The binder covers a patch of β-strands and adjoining loops on a Tat pathway signal sequence domain protein from Paracoccaceae. The patch offers an exposed strand edge, hydrophobic side chains and several polar or charged groups.

Target: MAVLSRLFALALLAASPATAQTDPVHLELNALHPRDGACQMVFVAQNDSGADLERLVLEAVLFDPDGRVAALTLLDMQDLPAGRMRVRSFEIAGLACDQVSRLLINGVSACEPEGPGCAQPLALESRVPVEVLQ

Starting 74-residue minibinder: GLSIEEVEQLLAEKLFEMQKEEGGEFTRTKAEFKKIYTEFLKEHGLVIDDEEELEDNLTDFMLGYAEYEKQQRQ

Backbone model:
Amino acid sequence: MAVLSRLFALALLAASPATAQTDPVHLELNALHPRDGACQMVFVAQNDSGADLERLVLEAVLFDPDGRVAALTLLDMQDLPAGRMRVRSFEIAGLACDQVSRLLINGVSACEPEGPGCAQPLALESRVPVEVLQ
Amino acid sequence: GLSIEEVEQLLAEKLFEMQKEEGGEFTRTKAEFKKIYTEFLKEHGLVIDDEEELEDNLTDFMLGYAEYEKQQRQ
Repeated sequence: MAVLSRLFALALLAASPATAQTDPVHLELNALHPRDGACQMVFVAQNDSGADLERLVLEAVLFDPDGRVAALTLLDMQDLPAGRMRVRSFEIAGLACDQVSRLLINGVSACEPEGPGCAQPLALESRVPVEVLQ
Repeated sequence: GLSIEEVEQLLAEKLFEMQKEEGGEFTRTKAEFKKIYTEFLKEHGLVIDDEEELEDNLTDFMLGYAEYEKQQRQ
């Protein structure tokens, strides 16, 4: 009886849990710069997915402080190589920075090549008093 | 003539084609949407004289366009 119990002890080392690790693309709204009658938005993007992105274009809806739609825009992030950080700036002519309260990432307009870098949700951050949502 | 809903659908389709052609440079503020929206309605014989009604219809149209655009991505 005791000898058979010792032989089965080695079988308990056969399995380790595998955790699927998918790090997302990170998108941080880093700054808003007032421009004469316009607002320049500065994003910091980092691709932690492990796969190069040759093209990433996001759809964004901007809301004013009253919660009403203020603008619709595409955010062309261009290429985002794996493990790399990029700064991308976008100017919204005819919209002052104080008229931007929230930014909704409404979807992905283009993502090439298809793969883990195209996965949602994104990791979103903001360093300015503009909430970034998806 | 077409109804306002039918004209708005045509405009949404037109805007989406423009968005695809412009790529990552497509940006439209509410003021720009207002100009496009009112001119397109006028081309189809529709005028919204009340400014408050126009503002409400415009913002509803913009939200509807955002939803239309999102649905094209399914």

Binder residues 26 to 30, a short strand and its flanks, pair backbone to backbone with target Ala70, Leu72 and Leu74. The binder's third helix runs from target Arg68 toward target Glu59, Asn106 and Ser109. All structures and outcomes here are computed predictions, untested by experiment. Residues belong to the binder unless marked as the target's.

Should p.Thr29Val + p.Leu63Ala + p.Ala66Asn + p.Lys70Leu be made, recognition of the target is predicted to deteriorate. Originally, strand residue Thr29 only grazes the target, while in helix 3 Leu63 rests on target Val69, and Ala66 and Lys70 meet target Asn106. The variant cannot be placed reliably, and no single replacement can be blamed. The start remains the working design.

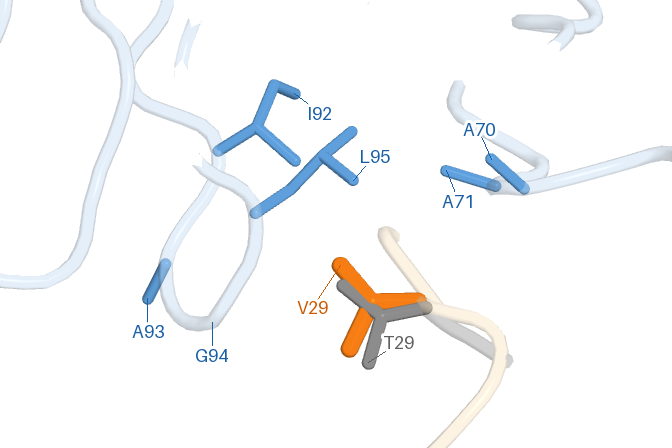
Position 29 in p.Thr29Val, old side chain gray and new orange, with target residues including Ala70 and Ile92 in blue. Each close-up shows one of several predicted models, with close polar atoms joined by dashes; the description keeps to bonds found in a majority of the models.

Engineered into the working design, p.Phe26Ile loosens predicted binding. Loop residue Phe26 lies against target Leu74 and hydrogen-bonds to its backbone. A shorter, β-branched side chain may fit less well than the ring, though the variant's pose is too uncertain to tell.

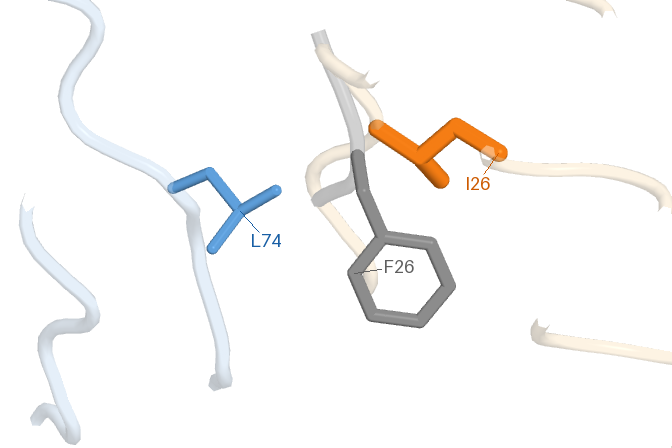
The p.Phe26Ile replacement beside target Leu74.

The modeled complex suggests that p.Thr59Gln greatly tightens binding. In helix 3, Thr59 leans on target Arg68. Glutamine keeps that contact, reaches target Val69 and hydrogen-bonds to its backbone, while Phe26 gains contact with target Leu72. The longer side chain probably brings its amide to a backbone group beyond threonine's reach. This variant becomes the working design.

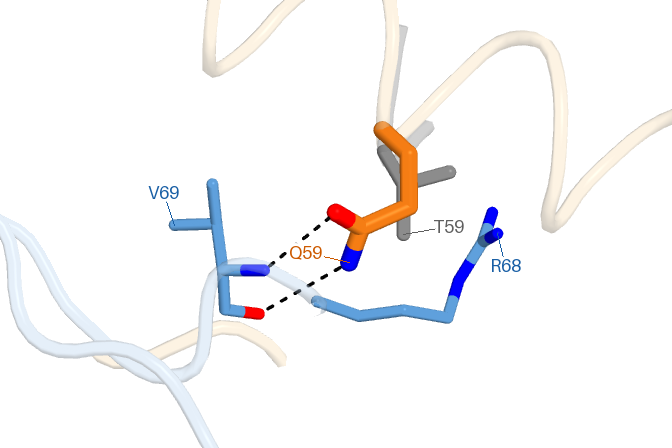
The p.Thr59Gln replacement with target Arg68 and Val69.

Here p.Gly23Tyr + p.Tyr65Trp + p.Glu69Arg + p.Arg73Glu is examined. Predicted binding is sharply diminished. In helix 3, Arg69 turns a like-charge pairing with target Glu59 into a salt bridge, but Glu73 brings a new negative charge nearby and loses the hydrogen bond to target Ser109. The swap may simply relocate the repulsion. Loop residue Tyr23 hardly engages, and Trp65 still meets target Leu72, though their bulk could also cost something.

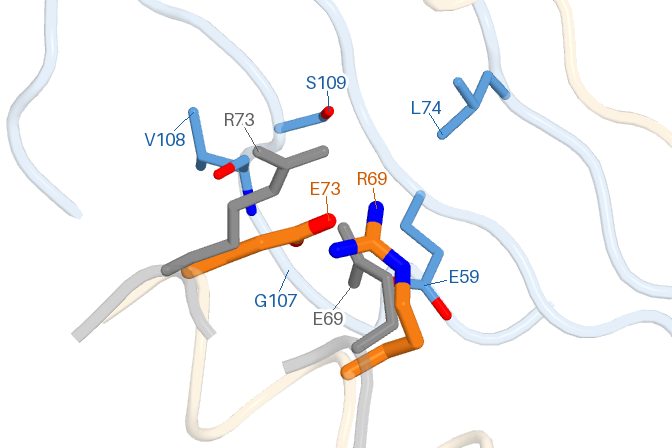
Replacements p.Arg73Glu + p.Glu69Arg near target Glu59 and Ser109.

With the working design as the baseline, p.Gly23Pro + p.Phe26Ile + p.Arg28Lys + p.Phe33Tyr greatly lowers predicted affinity. Backbone pairing survives at 26 and 28, and Tyr33 still touches target Leu72, but Ile26 lacks the ring's packing against target Leu72 and Leu74. Pro23 makes no lasting contact. The result agrees with the earlier isoleucine step, although the other replacements may contribute.

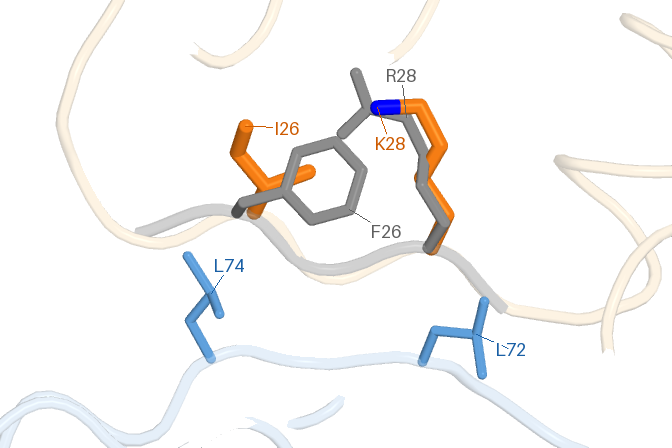
Replacements p.Phe26Ile + p.Arg28Lys with target Leu72 and Leu74.

Checked in silico, p.Met62Leu looks like a wash. Both side chains sit against target Val69 from helix 3, and similarly sized hydrophobic groups seem interchangeable there. Methionine stays.

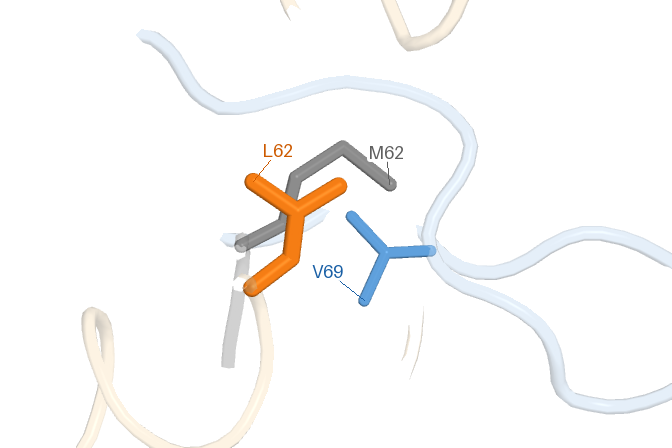
The p.Met62Leu replacement beside target Val69.

Should p.Glu69Leu be made, recognition is expected to deteriorate. Leucine removes the negative charge beside target Glu59 and adds contact with target Leu72, but Arg73 stops packing against target Ser109. A greasy group may be a poor neighbor for a carboxylate, outweighing any relief from repulsion.

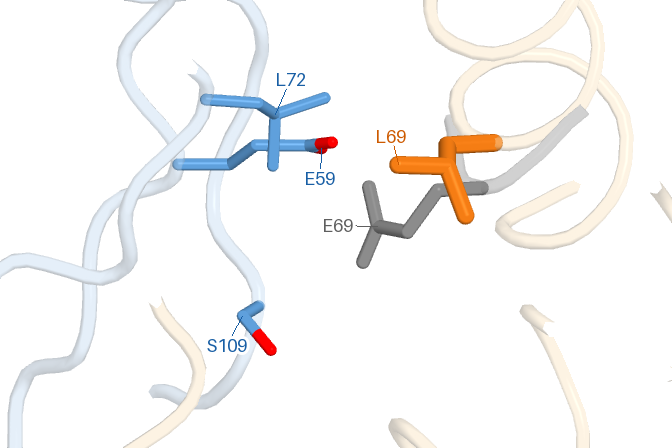
The p.Glu69Leu replacement with target Glu59, Leu72 and Ser109.

Built into the working design, p.Lys70Met greatly loosens modeled binding. Lysine rests on target Asn106; methionine touches that residue plus target Glu59 and Gly107. The broader contact does not explain the loss. Perhaps this polar patch, with its acidic residue, favors a positive charge nearby.

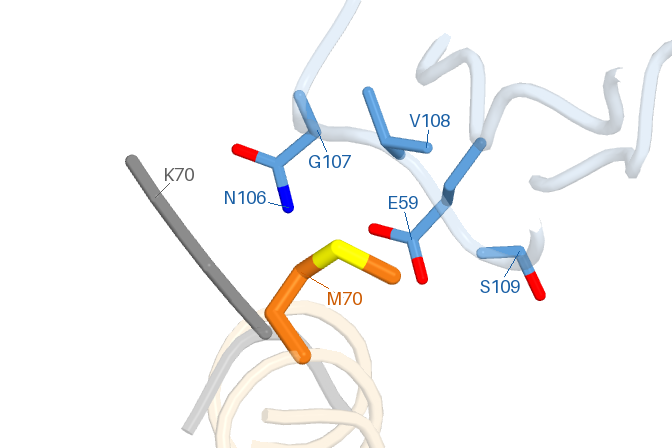
The p.Lys70Met replacement near target Glu59, Asn106 and Gly107.

The modeled complex suggests that p.Arg28Glu loosens binding severely. This strand position keeps its backbone hydrogen bonding to target Leu72, although Phe26 loses contact with that leucine. Arg28 has no salt bridge to lose, so the contacts explain little; longer-range effects of reversing the charge are one possibility.

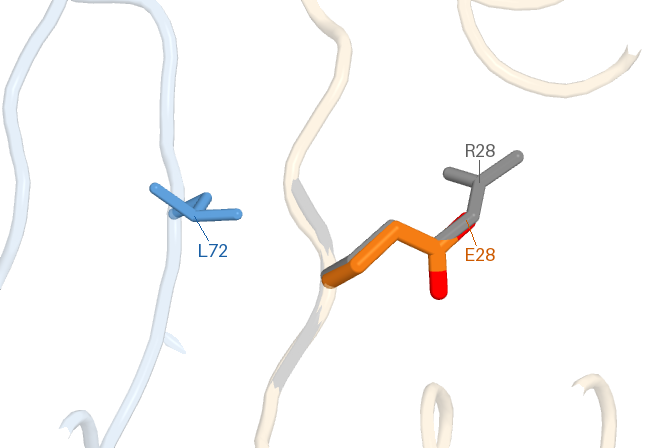
The p.Arg28Glu replacement beside target Leu72.

This step examines p.Phe26Leu + p.Lys30Ala + p.Glu55Val + p.Asp56Asn. Computed binding is greatly diminished, and no dependable pose emerges. The replacements remove the Phe26 ring, the lysine side chain lying on target Ala70, and two acids near target Arg68, including the salt-bridging Asp56. Any of these losses could matter.

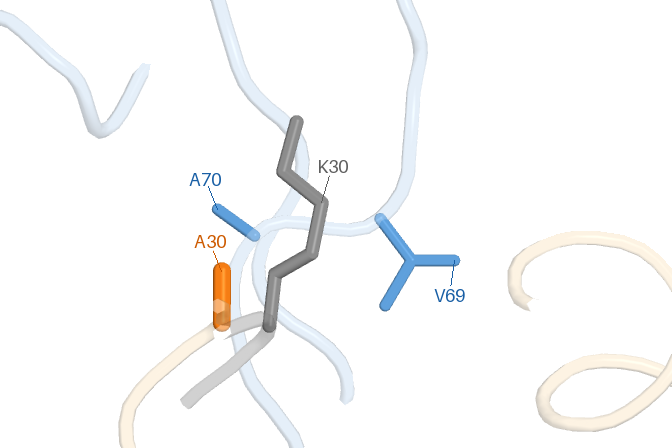
The p.Lys30Ala replacement, laid onto the working design's pose, with target Val69 and Ala70.

Relative to the working design, p.Phe33Leu raises predicted affinity. Both residues press on target Leu72 from helix 2, and the only contact change is that Phe26 leaves that leucine. The gain has no obvious explanation in the contacts, though a smaller aliphatic group may fit more comfortably. Leu33 is carried forward.

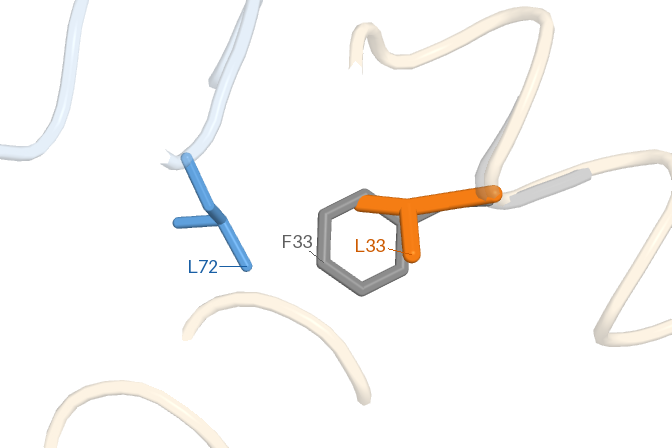
The p.Phe33Leu replacement beside target Leu72.

Checked computationally, p.Glu69Ser looks like an even trade. Serine replaces the like-charge contact with a hydrogen bond to target Glu59, but gives up packing, and the effects may cancel. The working design keeps Glu69.

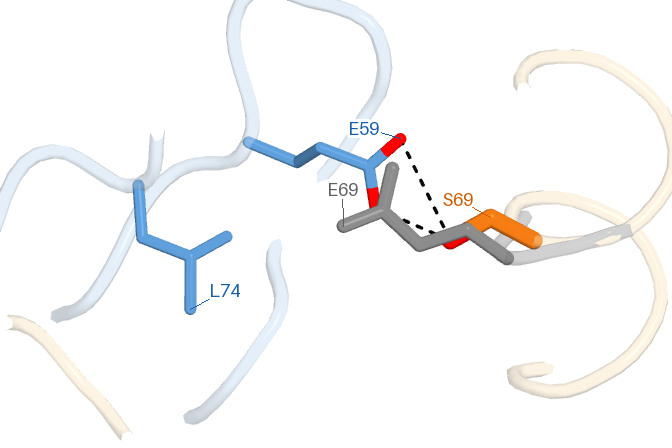
The p.Glu69Ser replacement with target Glu59 and Leu74.

Should p.Arg28Ala + p.Gln59Ser + p.Leu63His + p.Glu69Ala be made, predicted recognition deteriorates. Ser59 still touches target Arg68 and His63 target Phe63, but both positions lose target Val69, including glutamine's hydrogen bond. Ala28 preserves strand pairing, and Ala69 largely withdraws from target Glu59, which Gln19 now engages. Shortening residue 59 is a plausible cost, given the threonine comparison, but is not isolated here.

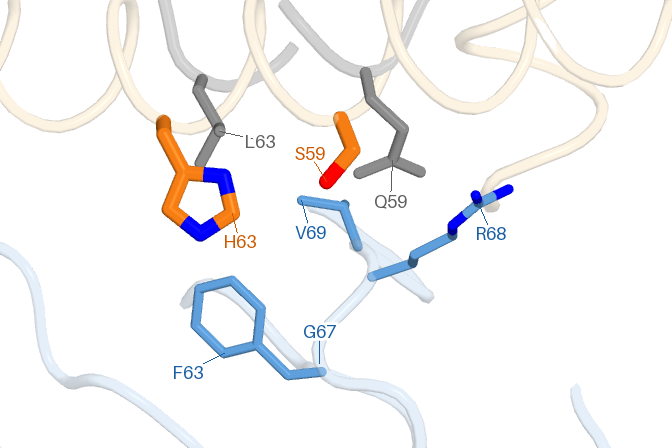
Replacements p.Gln59Ser + p.Leu63His near target Phe63, Arg68 and Val69.

Engineered into the working design, p.Tyr65Phe preserves predicted binding. Either ring reaches target Leu72 from helix 3, suggesting that the hydroxyl adds little. Tyrosine is retained.

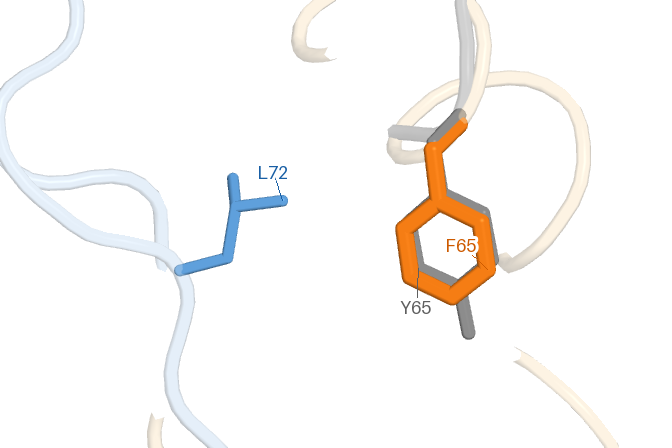
The p.Tyr65Phe replacement beside target Leu72.

The modeled complex suggests that p.Leu33Asp loosens binding. Aspartate only brushes target Leu72, Lys30 loses its packing against target Ala70, and Phe26 loses a backbone hydrogen bond to target Thr73. A short, charged side chain probably cannot cover the hydrophobic spot that leucine and phenylalanine both reach.

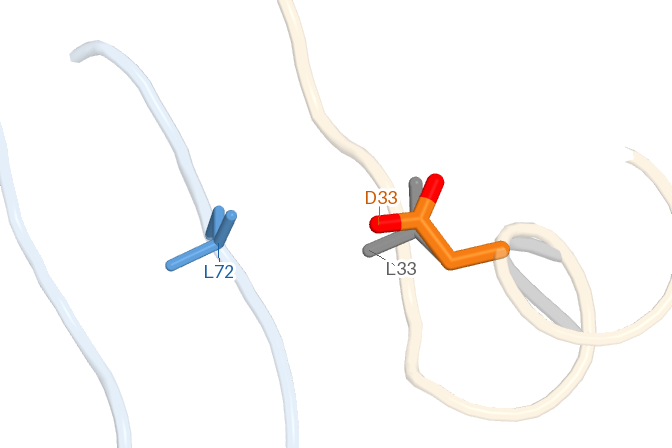
The p.Leu33Asp replacement beside target Leu72.

Here p.Lys30Arg is examined. Predicted binding is essentially unaffected. At the start of helix 2, arginine keeps the contacts with target Ala70 and adds a hydrogen bond to the backbone of target Val69. It also lies against the like-charged target Arg68, while Thr27 leaves target Ile92, possibly offsetting the gain. Lysine stays.

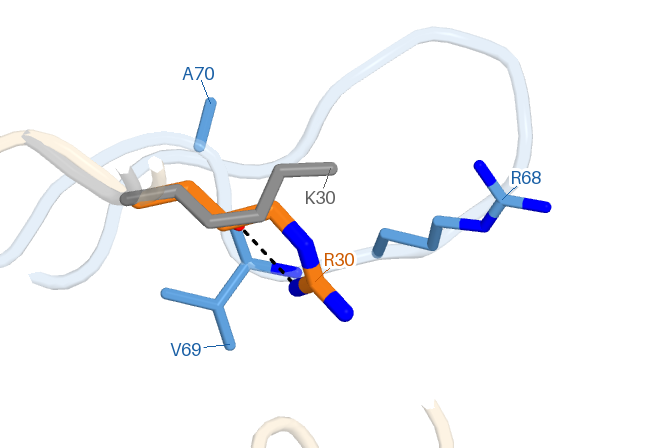
The p.Lys30Arg replacement with target Arg68, Val69 and Ala70.

With the working design as the baseline, p.Arg28Phe + p.Met62Val + p.Tyr65Leu + p.Lys70Asp lowers computed affinity steeply. Phe28 keeps the strand pairing and Val62 broadens its contacts, but Leu65 scarcely reaches target Leu72, and Asp70 loses target Asn106. Removing the positive residues at 28 and 70 echoes earlier losses, although this step cannot apportion the damage.

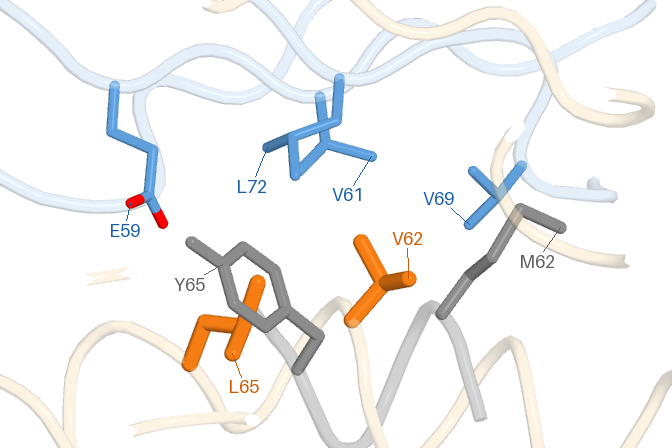
Replacements p.Met62Val + p.Tyr65Leu near target Val61, Val69 and Leu72.

Checked in silico, p.Gln19Trp + p.Ala66Leu + p.Glu69His + p.Arg73Gln looks like a major downgrade. In helix 1, Trp19 spreads beyond target Leu74 onto neighboring residues, while in helix 3 His69 hydrogen-bonds to target Glu59. However, Leu66 trades a backbone hydrogen bond to target Asn106 for contact with target Val61, and Gln73 loses target Ser109. The added bulk may unseat helix 3, though no individual cause is established.

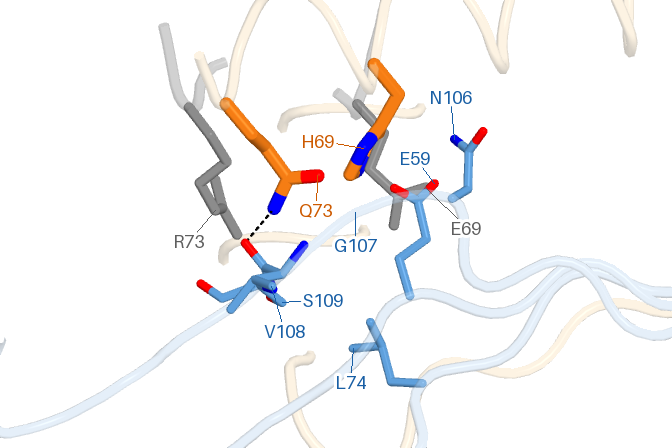
Replacements p.Arg73Gln + p.Glu69His near target Glu59, Val108 and Ser109.

Should p.Lys30Arg + p.Glu39Asp + p.Met62Leu + p.Glu69Ser be made, recognition is predicted to improve. Arg30 gains packing and a hydrogen bond at target Val69, which Leu62 also touches, and Ser69 hydrogen-bonds to target Glu59 and Asn106. Asp39, in helix 2, stays off the interface. Elsewhere, Gln19 bonds to target Glu59 and Gln59 to the backbone of target Gly67, while Gln59 and Leu63 stop packing against target Val69. Three of these replacements are neutral in their separate steps and p.Glu39Asp is never tried alone, so small benefits may be adding up, but the credit belongs to the set. All four are kept.

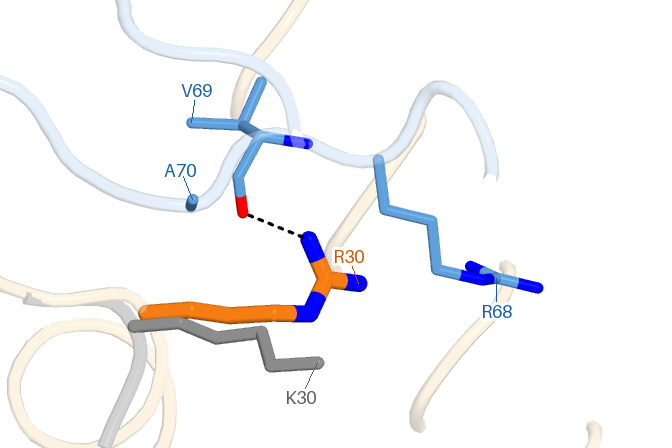
The p.Lys30Arg replacement within this combination, beside target Arg68, Val69 and Ala70.

The best design overall carries p.Lys30Arg + p.Phe33Leu + p.Glu39Asp + p.Thr59Gln + p.Met62Leu + p.Glu69Ser and is predicted to bind far better than the start.

Final design: GLSIEEVEQLLAEKLFEMQKEEGGEFTRTRAELKKIYTDFLKEHGLVIDDEEELEDNLQDFLLGYAEYSKQQRQ

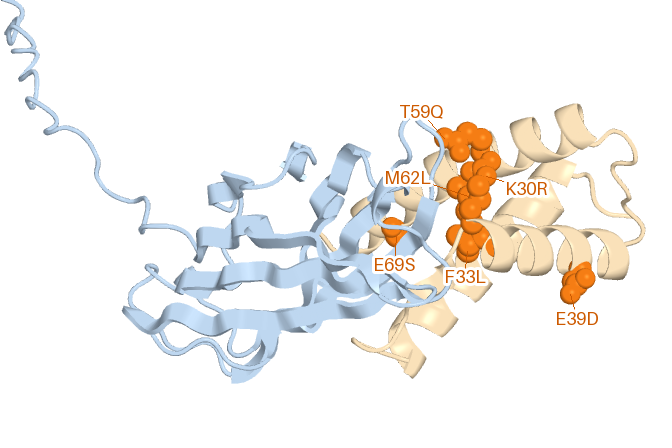
The final complex, target pale blue and binder pale orange, with side chains that differ from the start as orange spheres.

The predictions favor a binder that pairs residues 26 to 30 with the target's strand edge and covers the hydrophobic side chains alongside it. Around target Leu72 and Leu74, that means phenylalanine at 26, leucine at 33 and probably an aromatic ring at 65; against target Val69, methionine or leucine serves at 62. Glutamine at 59, long enough to bond to the target's loop backbone, gives the largest single gain. The best design also retains Asp56 opposite target Arg68, although its contribution is not isolated.

Around target Glu59, Asn106 and Ser109, the predictions favor polar partners: lysine at 70 and, less certainly, serine at 69 and arginine at 73, with a small residue at 66. Arginine is preferred at 28, and either lysine or arginine suits 30. The clearest things to avoid are isoleucine at 26, acids at 28 or 33, and hydrophobic replacements at 69 or 70, which weaken predicted binding even as they touch more of the target.